A tryptophan, set on a helix among charged and nonpolar neighbours, marks the site considered here. The target is a colicin immunity domain-containing protein from Pseudomonas, possibly a single domain of it, and the binder is a nanobody.

Target: MNSPCVEYRDLMWKYLSGELSVLAFQMSYIDKFKGERRALDEDVFLLLDELFGDADAYTEDEGLLMEDSEFYLDEQRFKEKVKYVFDKLRLKTG

Starting nanobody: QVQLVESGGGSVQAGGSLRLSCAASGNTSSLETMGWFRQAPGKEREGVAALFVSDGETYYADSVKGRFTVSLDNAKNTVYLQMNSLKPEDTALYYCAAEEATRTGAVLALGDIDYWGQGTQVTVSA

This is the structural model for those sequences.
Amino acid sequence: MNSPCVEYRDLMWKYLSGELSVLAFQMSYIDKFKGERRALDEDVFLLLDELFGDADAYTEDEGLLMEDSEFYLDEQRFKEKVKYVFDKLRLKTG
Amino acid sequence: QVQLVESGGGSVQAGGSLRLSCAASGNTSSLETMGWFRQAPGKEREGVAALFVSDGETYYADSVKGRFTVSLDNAKNTVYLQMNSLKPEDTALYYCAAEEATRTGAVLALGDIDYWGQGTQVTVSA
Repeated sequence: MNSPCVEYRDLMWKYLSGELSVLAFQMSYIDKFKGERRALDEDVFLLLDELFGDADAYTEDEGLLMEDSEFYLDEQRFKEKVKYVFDKLRLKTG
Repeated sequence: QVQLVESGGGSVQAGGSLRLSCAASGNTSSLETMGWFRQAPGKEREGVAALFVSDGETYYADSVKGRFTVSLDNAKNTVYLQMNSLKPEDTALYYCAAEEATRTGAVLALGDIDYWGQGTQVTVSA
């Protein structure tokens, strides 16, 4: 059994490497975190929870991006959030 | 500047093995990640394997886990991809990729790669 950090990092790398589309990653990440029942270290939980908010804010709707650019994320900004969390989770276990 | 030169591609029957090599030259001390991507005809380029130079941590696409191994020979500045139990769906042009250390993390993400090799063809027949 892989640790939670390994599972989430593997999922993130599938997106970052191009194996998953942004929408497939969004759906998978949201579902995975909503179903998370394990006792996570606090710092891991906070990172994953922050990314959950980012995934929820990701949209391809240009109208929403124009109406509230401080809330909604385009793909480039969302990708940067995923990179940040991936890197922090890697450093925590490495 | 860094230059990446791949070798080791070829044709092999399903179940066979190949070892790809990617020799890096130039200012290689700046590299944080190295790895392999592939592109099959009509498909988008996708990650195969990544290796972090500092600690040797590796990541693999689900489709190759258990069959492919990425490794680094620091003395030769050469990254390898050992490909075992090859399948026809592994047929693709394989690219060596490298990314310099950055403040935001060099995680070998598609679209952020600093250096690409020319590609080496791997063809796996049934």

All structures and binding effects here are computed estimates that only experiments could confirm. Numbering runs sequentially along each chain, without an antibody scheme. Each mutant is built from, and compared with, the reference: the best nanobody so far.

At the start, CDR2 covers target Trp13 and Phe86 and pairs acids with target Arg9 and Arg90. CDR3 reaches target Leu16, Lys79 and Lys83.

Flag on p.Val107Gly/p.Asp112Tyr: predicted affinity loss. In the reference, Val107 rests against target Phe86 and Asp112 forms a salt bridge with target Lys83. Glycine has no side chain and tyrosine no charge, so either could matter, but the mutant has no reliable pose to inspect.

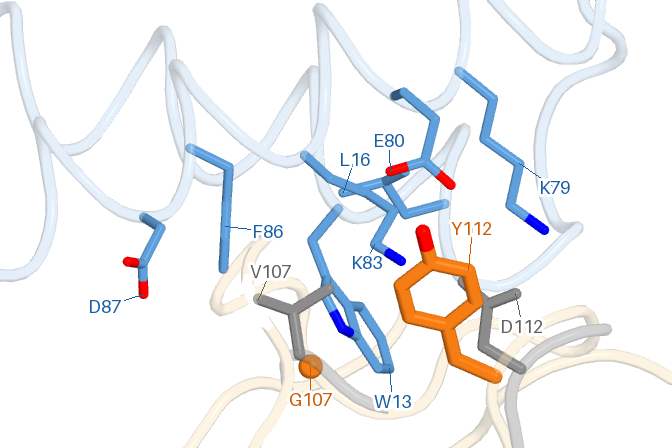
Changes p.Val107Gly/p.Asp112Tyr overlaid on the reference pose near target Phe86 and Lys83, with old side chains gray, new ones orange and target residues blue. Dashes in these pictures mark polar contacts in a single prediction; the discussion ignores those that don't recur across predictions.

In simulations, p.Leu110Ile/p.Gly111Ile is predicted to bind less favorably than the reference. The Leu110 backbone hydrogen-bonds to target Leu16 and Lys79, while Gly111 just grazes Lys79. The mutant's placement is uncertain; two adjacent β-branched residues may restrict this stretch of CDR3.

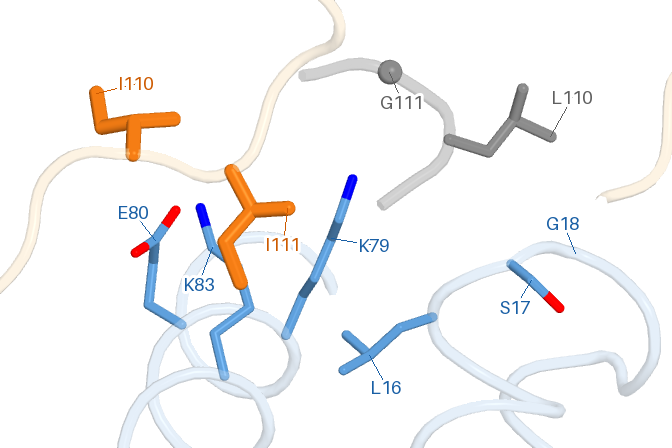
Changes p.Leu110Ile/p.Gly111Ile on the reference pose, near target Leu16 and Lys79.

The binder with p.Phe52Tyr/p.Ala109Ile is a weaker predicted hit. Phe52 in CDR2 lies against target Phe86 and Arg90, and Ala109 in CDR3 against target Leu16. Isoleucine adds much more bulk than tyrosine's hydroxyl does, but without a dependable pose, crowding is only a guess.

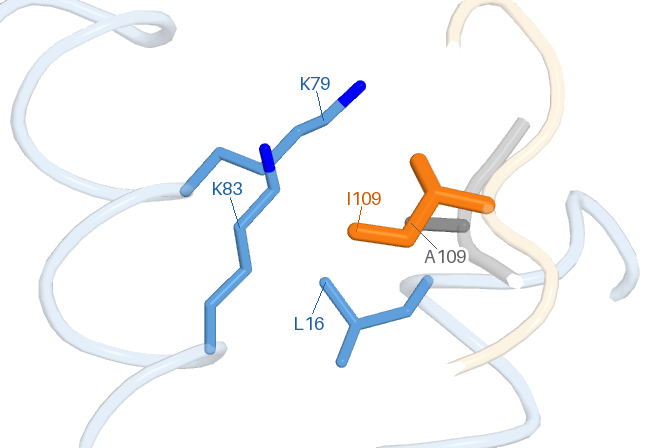
Change p.Ala109Ile near target Leu16, Lys79 and Lys83.

The pair p.Glu57Asp/p.Tyr59Asp is predicted to be beneficial for binding. In CDR2, the shorter Asp57 keeps the salt bridges to target Arg9 and Arg90. Tyr59 leans on target Arg9, Trp13 and Phe86; Asp59 still touches the two rings and adds a salt bridge to Arg9, despite repulsion from nearby target Asp10. Binder Thr58 gains a backbone hydrogen bond to Arg9, and binder Thr104 a hydrogen bond to target Glu80. Better charge matching plausibly helps. This mutant becomes the reference.

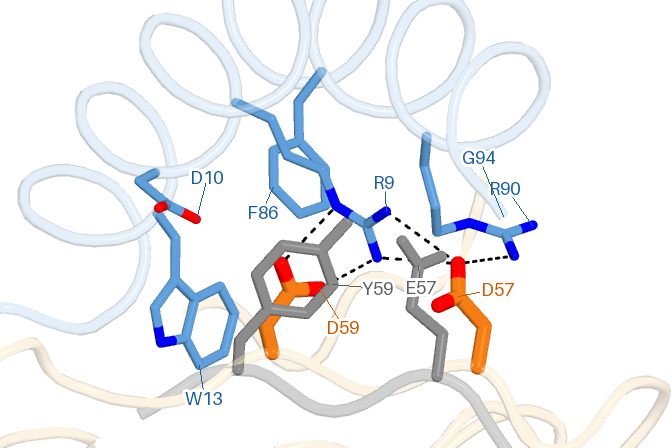
Changes p.Glu57Asp/p.Tyr59Asp near target Arg9, Asp10, Trp13 and Arg90.

When introduced into this binder, p.Asp57Glu/p.Ala109Gly greatly impairs predicted binding, leaving no credible pose. Glutamate at 57 already reaches both target arginines in the starting design. Suspicion therefore leans toward glycine, which removes the methyl against target Leu16 and may loosen the loop.

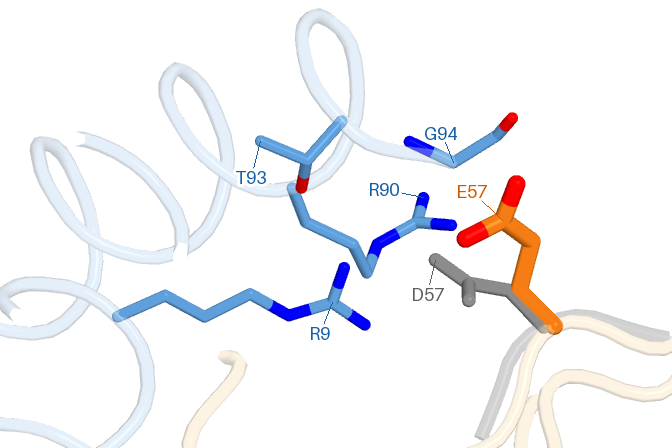
Change p.Asp57Glu on the reference pose, near target Arg9 and Arg90.

Predicted binding after p.Phe52Gly/p.Gly105Trp: sharply reduced. The ring lying against target Arg90 disappears, and a bulky indole replaces a CDR3 glycine that only brushes target Lys83. A cavity and a clash are both conceivable, though the arrangement is unresolved.

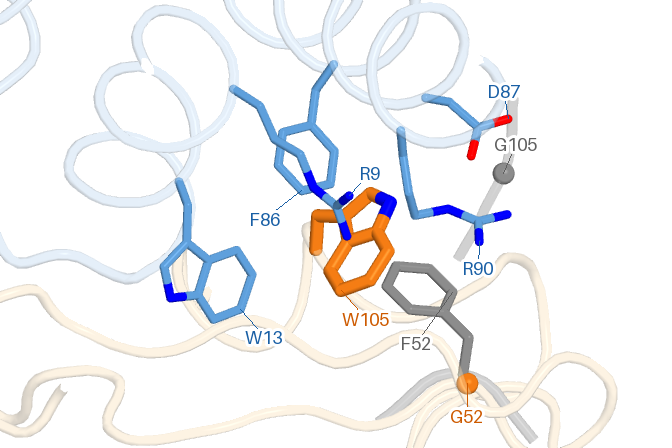
Changes p.Phe52Gly/p.Gly105Trp on the reference pose, near target Phe86, Asp87 and Arg90.

Flag on p.Phe52Asp/p.Val107Leu: large predicted affinity loss, with no trustworthy pose. Aspartate might seem a natural partner for target Arg90, but it gives up the ring and joins binder acids Asp55 and Asp57. Leucine also reshapes the side chain fitted against target Lys83 and Phe86.

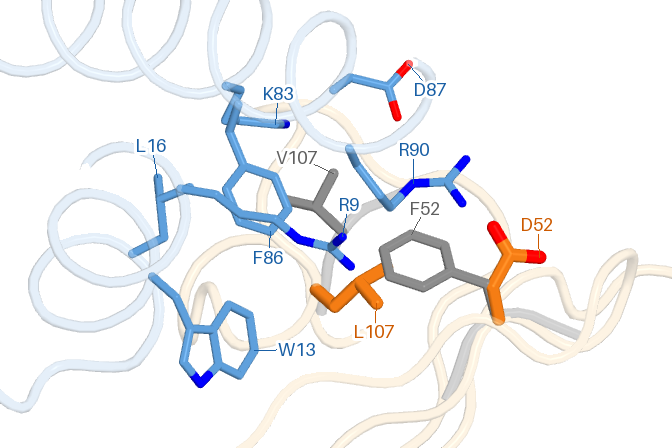
Changes p.Phe52Asp/p.Val107Leu on the reference pose, near target Lys83, Phe86 and Arg90.

In simulations, p.Val107Ile/p.Leu110Ile is predicted to bind less favorably than the reference. Ile107 keeps valine's contacts, reaches target Leu16 and adds a backbone hydrogen bond to target Trp13. Ile110, however, loses the backbone bond to target Lys79. The binder's Thr58 and Thr104 hydrogen bonds also go, as does Asp57's packing against target Arg90. Local gains apparently fail to offset wider losses.

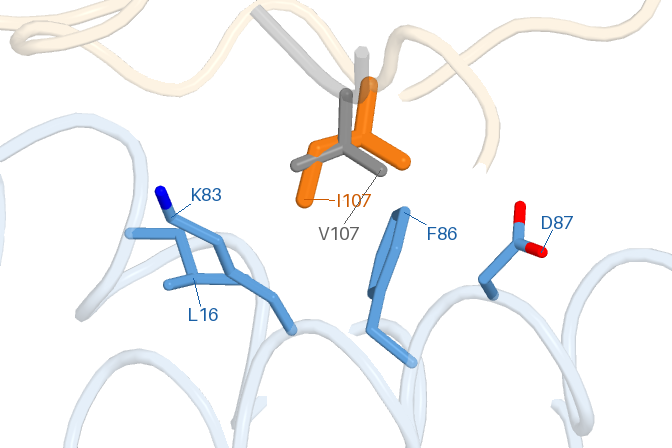
Change p.Val107Ile near target Leu16, Lys83 and Phe86.

The binder with p.Thr33Val/p.Phe52Asp is a much weaker predicted hit and cannot be placed with confidence. Thr33 in CDR1 has no steady target contact. This second setback with Asp52 suggests that the ring beside target Arg90 matters, although valine could disturb the nanobody itself.

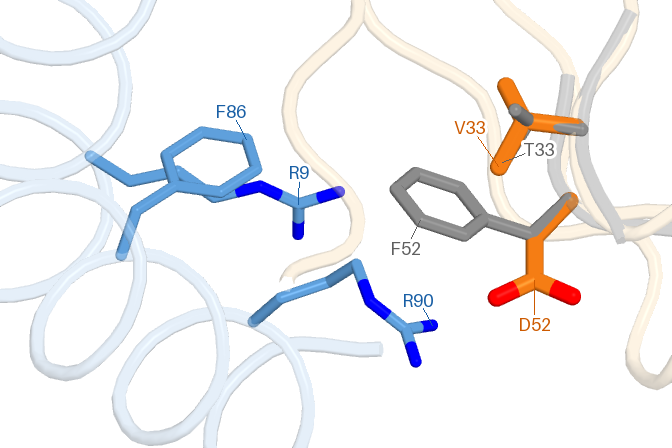
Changes p.Thr33Val/p.Phe52Asp on the reference pose, near target Phe86 and Arg90.

The pair p.Gly105Ser/p.Ala109Gln is predicted to be strongly detrimental. Serine limits backbone freedom near target Lys83, and glutamine puts a long polar group where a methyl meets target Leu16. No convincing pose emerges to separate these possibilities.

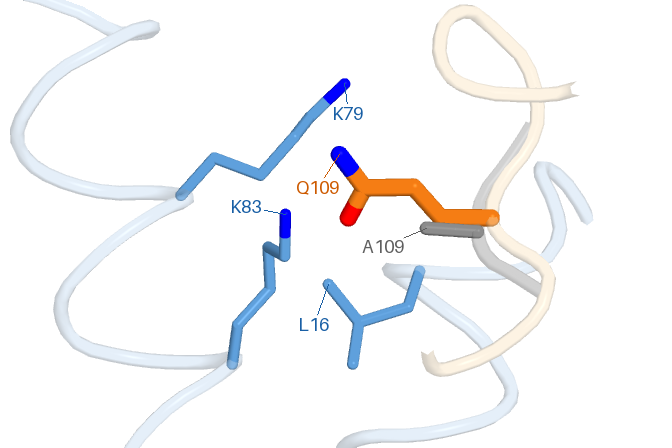
Change p.Ala109Gln near target Leu16, Lys79 and Lys83.

Introducing p.Ala109Pro/p.Leu110Gln severely impairs predicted binding, and the pose is uncertain. Proline constrains the chain just before the backbone bonds to target Leu16 and Lys79, which may misalign them. Glutamine also replaces the nonpolar side chain resting on target Ser17.

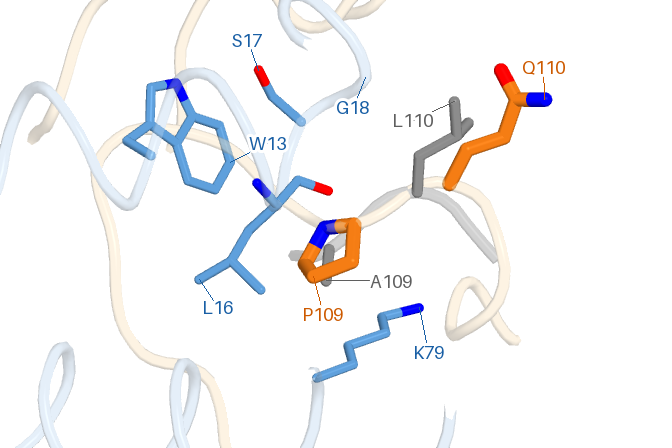
Changes p.Ala109Pro/p.Leu110Gln on the reference pose, near target Leu16, Ser17 and Lys79.

Predicted binding after p.Phe52Met/p.Leu110Tyr: greatly reduced, without a reliable pose. Methionine offers target Arg90 a flexible chain in place of a flat face, while tyrosine may be too large beside target Ser17.

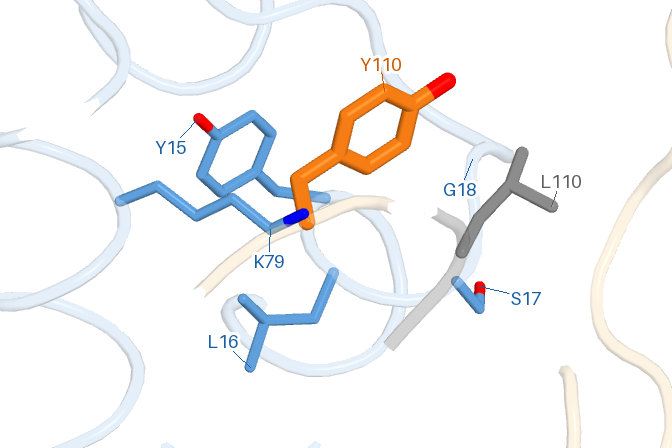
Change p.Leu110Tyr on the reference pose, near target Leu16, Ser17 and Gly18.

Flag on p.Phe52Leu/p.Leu110Phe: large predicted affinity loss. This swap preserves composition, yet no credible pose remains. The contacts with target Arg90 and Ser17 seem to depend on shape as well as hydrophobicity.

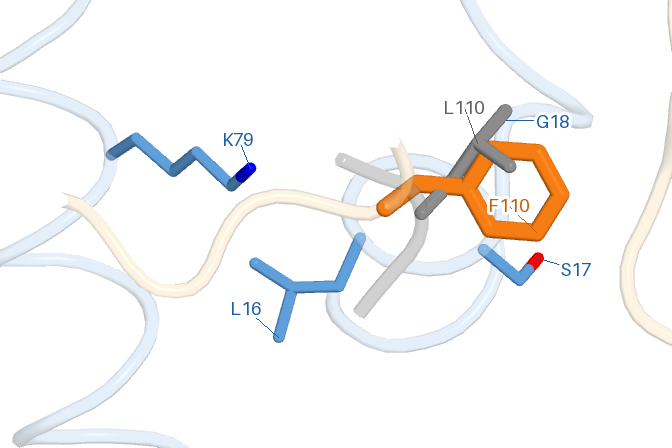
Change p.Leu110Phe on the reference pose, near target Leu16, Ser17 and Lys79.

In simulations, p.Thr104Lys/p.Ala109Val is predicted to bind far less favorably, with no dependable placement. Lysine could pair with target Glu80, threonine's hydrogen-bond partner, but target Lys83 nearby could repel it. Valine is another departure from alanine against target Leu16, a contact that may have little room to spare.

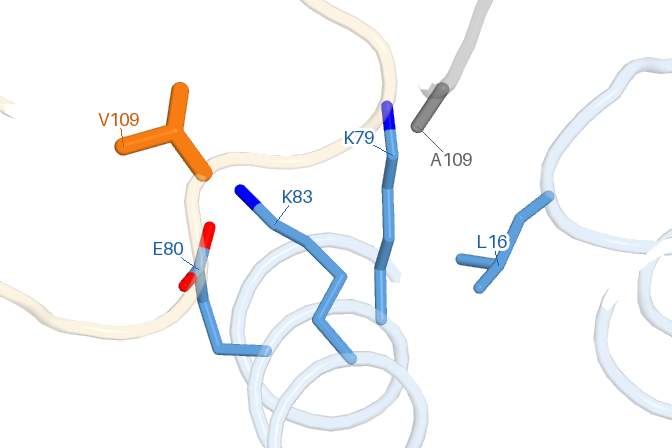
Change p.Ala109Val on the reference pose, near target Leu16 and Lys83.

The binder with p.Gly105Leu/p.Asp112Phe is a much weaker predicted hit. In the reference, Asp112 bridges target Lys79 and Lys83, though it sits close to the like-charged target Glu80. Phenylalanine removes that charge and adds a rigid ring, while leucine adds bulk at 105. The pose is too uncertain to assign a cause.

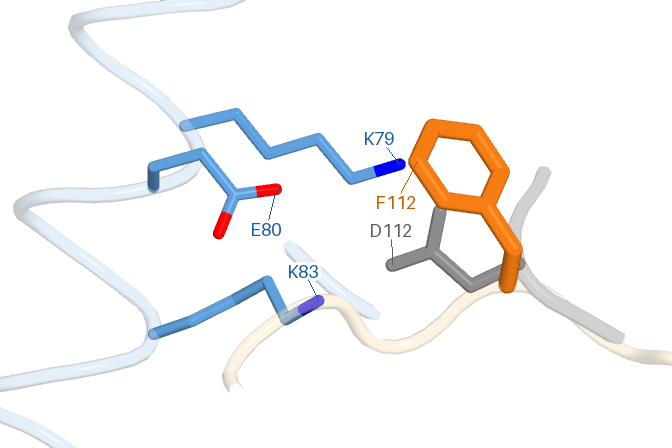
Change p.Asp112Phe on the reference pose, near target Lys79, Glu80 and Lys83.

The pair p.Ala50Ile/p.Phe52Tyr is predicted to be roughly neutral. In CDR2, Ile50 touches target Trp13 as alanine does, and Tyr52 retains the contact with target Arg90. Binder Ala109 gains contact with target Lys83, but the binder's Asp59, Thr104 and Asp112 lose their links to target Phe86, Glu80 and Lys79, respectively. Both new side chains appear tolerated, and the reference stands.

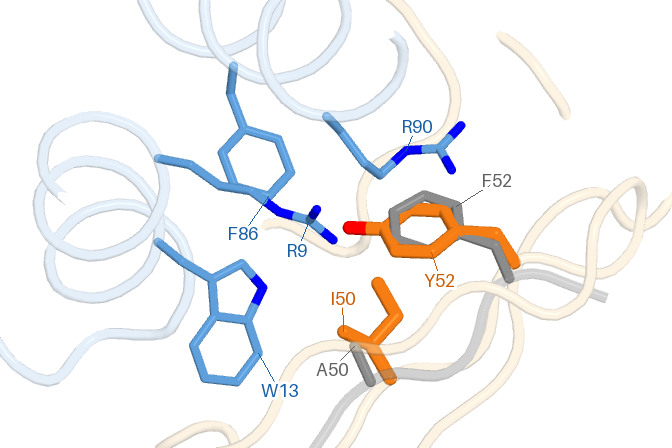
Changes p.Ala50Ile/p.Phe52Tyr near target Trp13, Phe86 and Arg90.

When introduced, p.Phe52Tyr/p.Thr104Ser improves predicted binding. Tyr52 again lies against target Arg90. In CDR3, Ser104 keeps the hydrogen bond to target Glu80 and now nestles against target Lys83, while binder Asp59 loses touch with target Phe86. Shedding a methyl may let the loop settle closer, though neither change is tested alone. Both pass into the new reference.

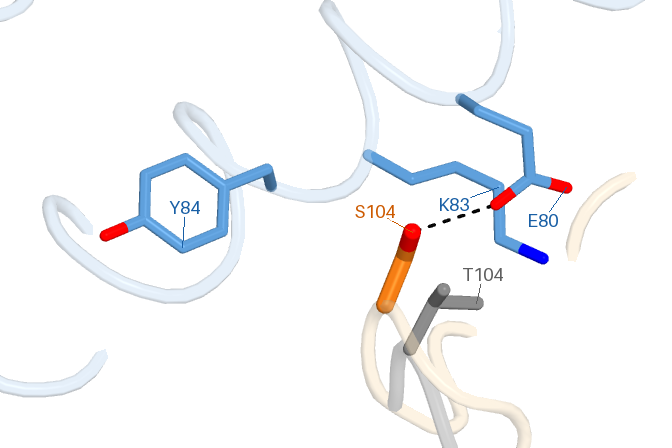
Change p.Thr104Ser near target Glu80, Lys83 and Tyr84.

Predicted binding after p.Ala50Met/p.Asp112Met: improved. Met50 extends beyond target Trp13 to Phe86. Met112 gives up the salt bridge to target Lys83, escapes repulsion from target Glu80 and lies along target Lys79 and Glu80. Flexible nonpolar chains plausibly suit both spots. Binder Glu32 gains a salt bridge to target Arg90, and binder Tyr52 a hydrogen bond to target Asp87. Binder Ser104 trades its Glu80 bond for a backbone bond with target Tyr84, and binder Leu108 leaves Trp13. Both changes are kept.

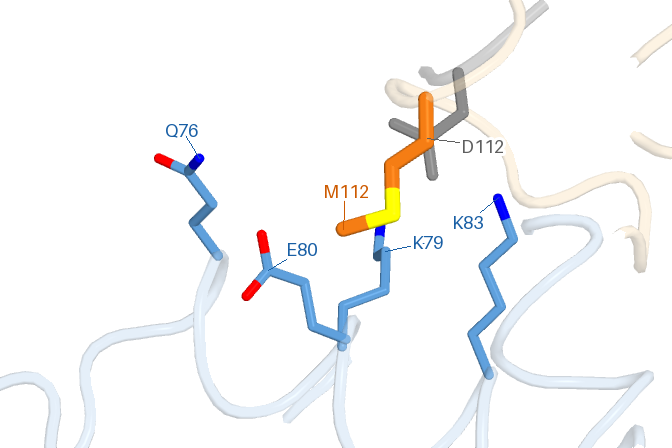
Change p.Asp112Met near target Lys79, Glu80 and Lys83.

The best design overall is thus p.Ala50Met/p.Phe52Tyr/p.Glu57Asp/p.Tyr59Asp/p.Thr104Ser/p.Asp112Met. It is predicted to bind far better than the start, with moderate confidence in its interface.

Final nanobody: QVQLVESGGGSVQAGGSLRLSCAASGNTSSLETMGWFRQAPGKEREGVAMLYVSDGDTDYADSVKGRFTVSLDNAKNTVYLQMNSLKPEDTALYYCAAEEATRSGAVLALGMIDYWGQGTQVTVSA

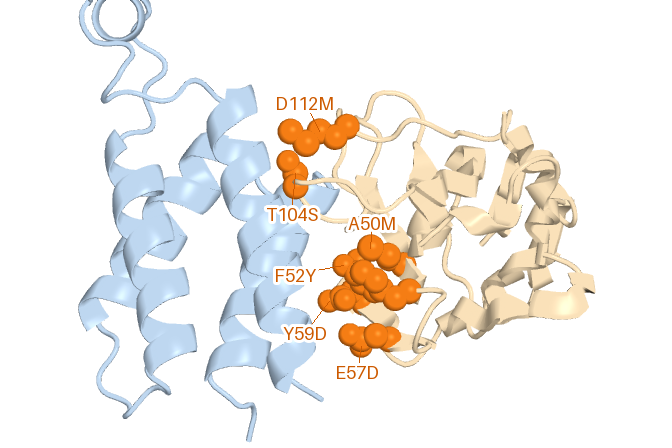
The final complex, with the target pale blue, the binder pale orange and side chains differing from the start as orange spheres.

What does this target want? Because changes come in pairs, single-position lessons remain inferences. The predictions favor binder acids at 32, 55, 57 and 59 around target Arg9 and Arg90, with an aromatic ring at 52 against Arg90. They favor methionine at 50 over target Trp13 and Phe86, and valine at 107 among target Leu16, Lys83 and Phe86. CDR3 does best with serine at 104, glycine at 105, alanine at 109, methionine at 112 and leucine at 110, whose backbone bonds to target Leu16 and Lys79. The framework contributes too: Gly47 bonds to the backbone of target Ser17, while Asp62 and Lys65 pair with target Lys14 and Asp10. The predictions argue against removing the ring at 52, placing a ring at 112, or replacing Gly105, Ala109 or Leu110, since every mutant that does so fares worse.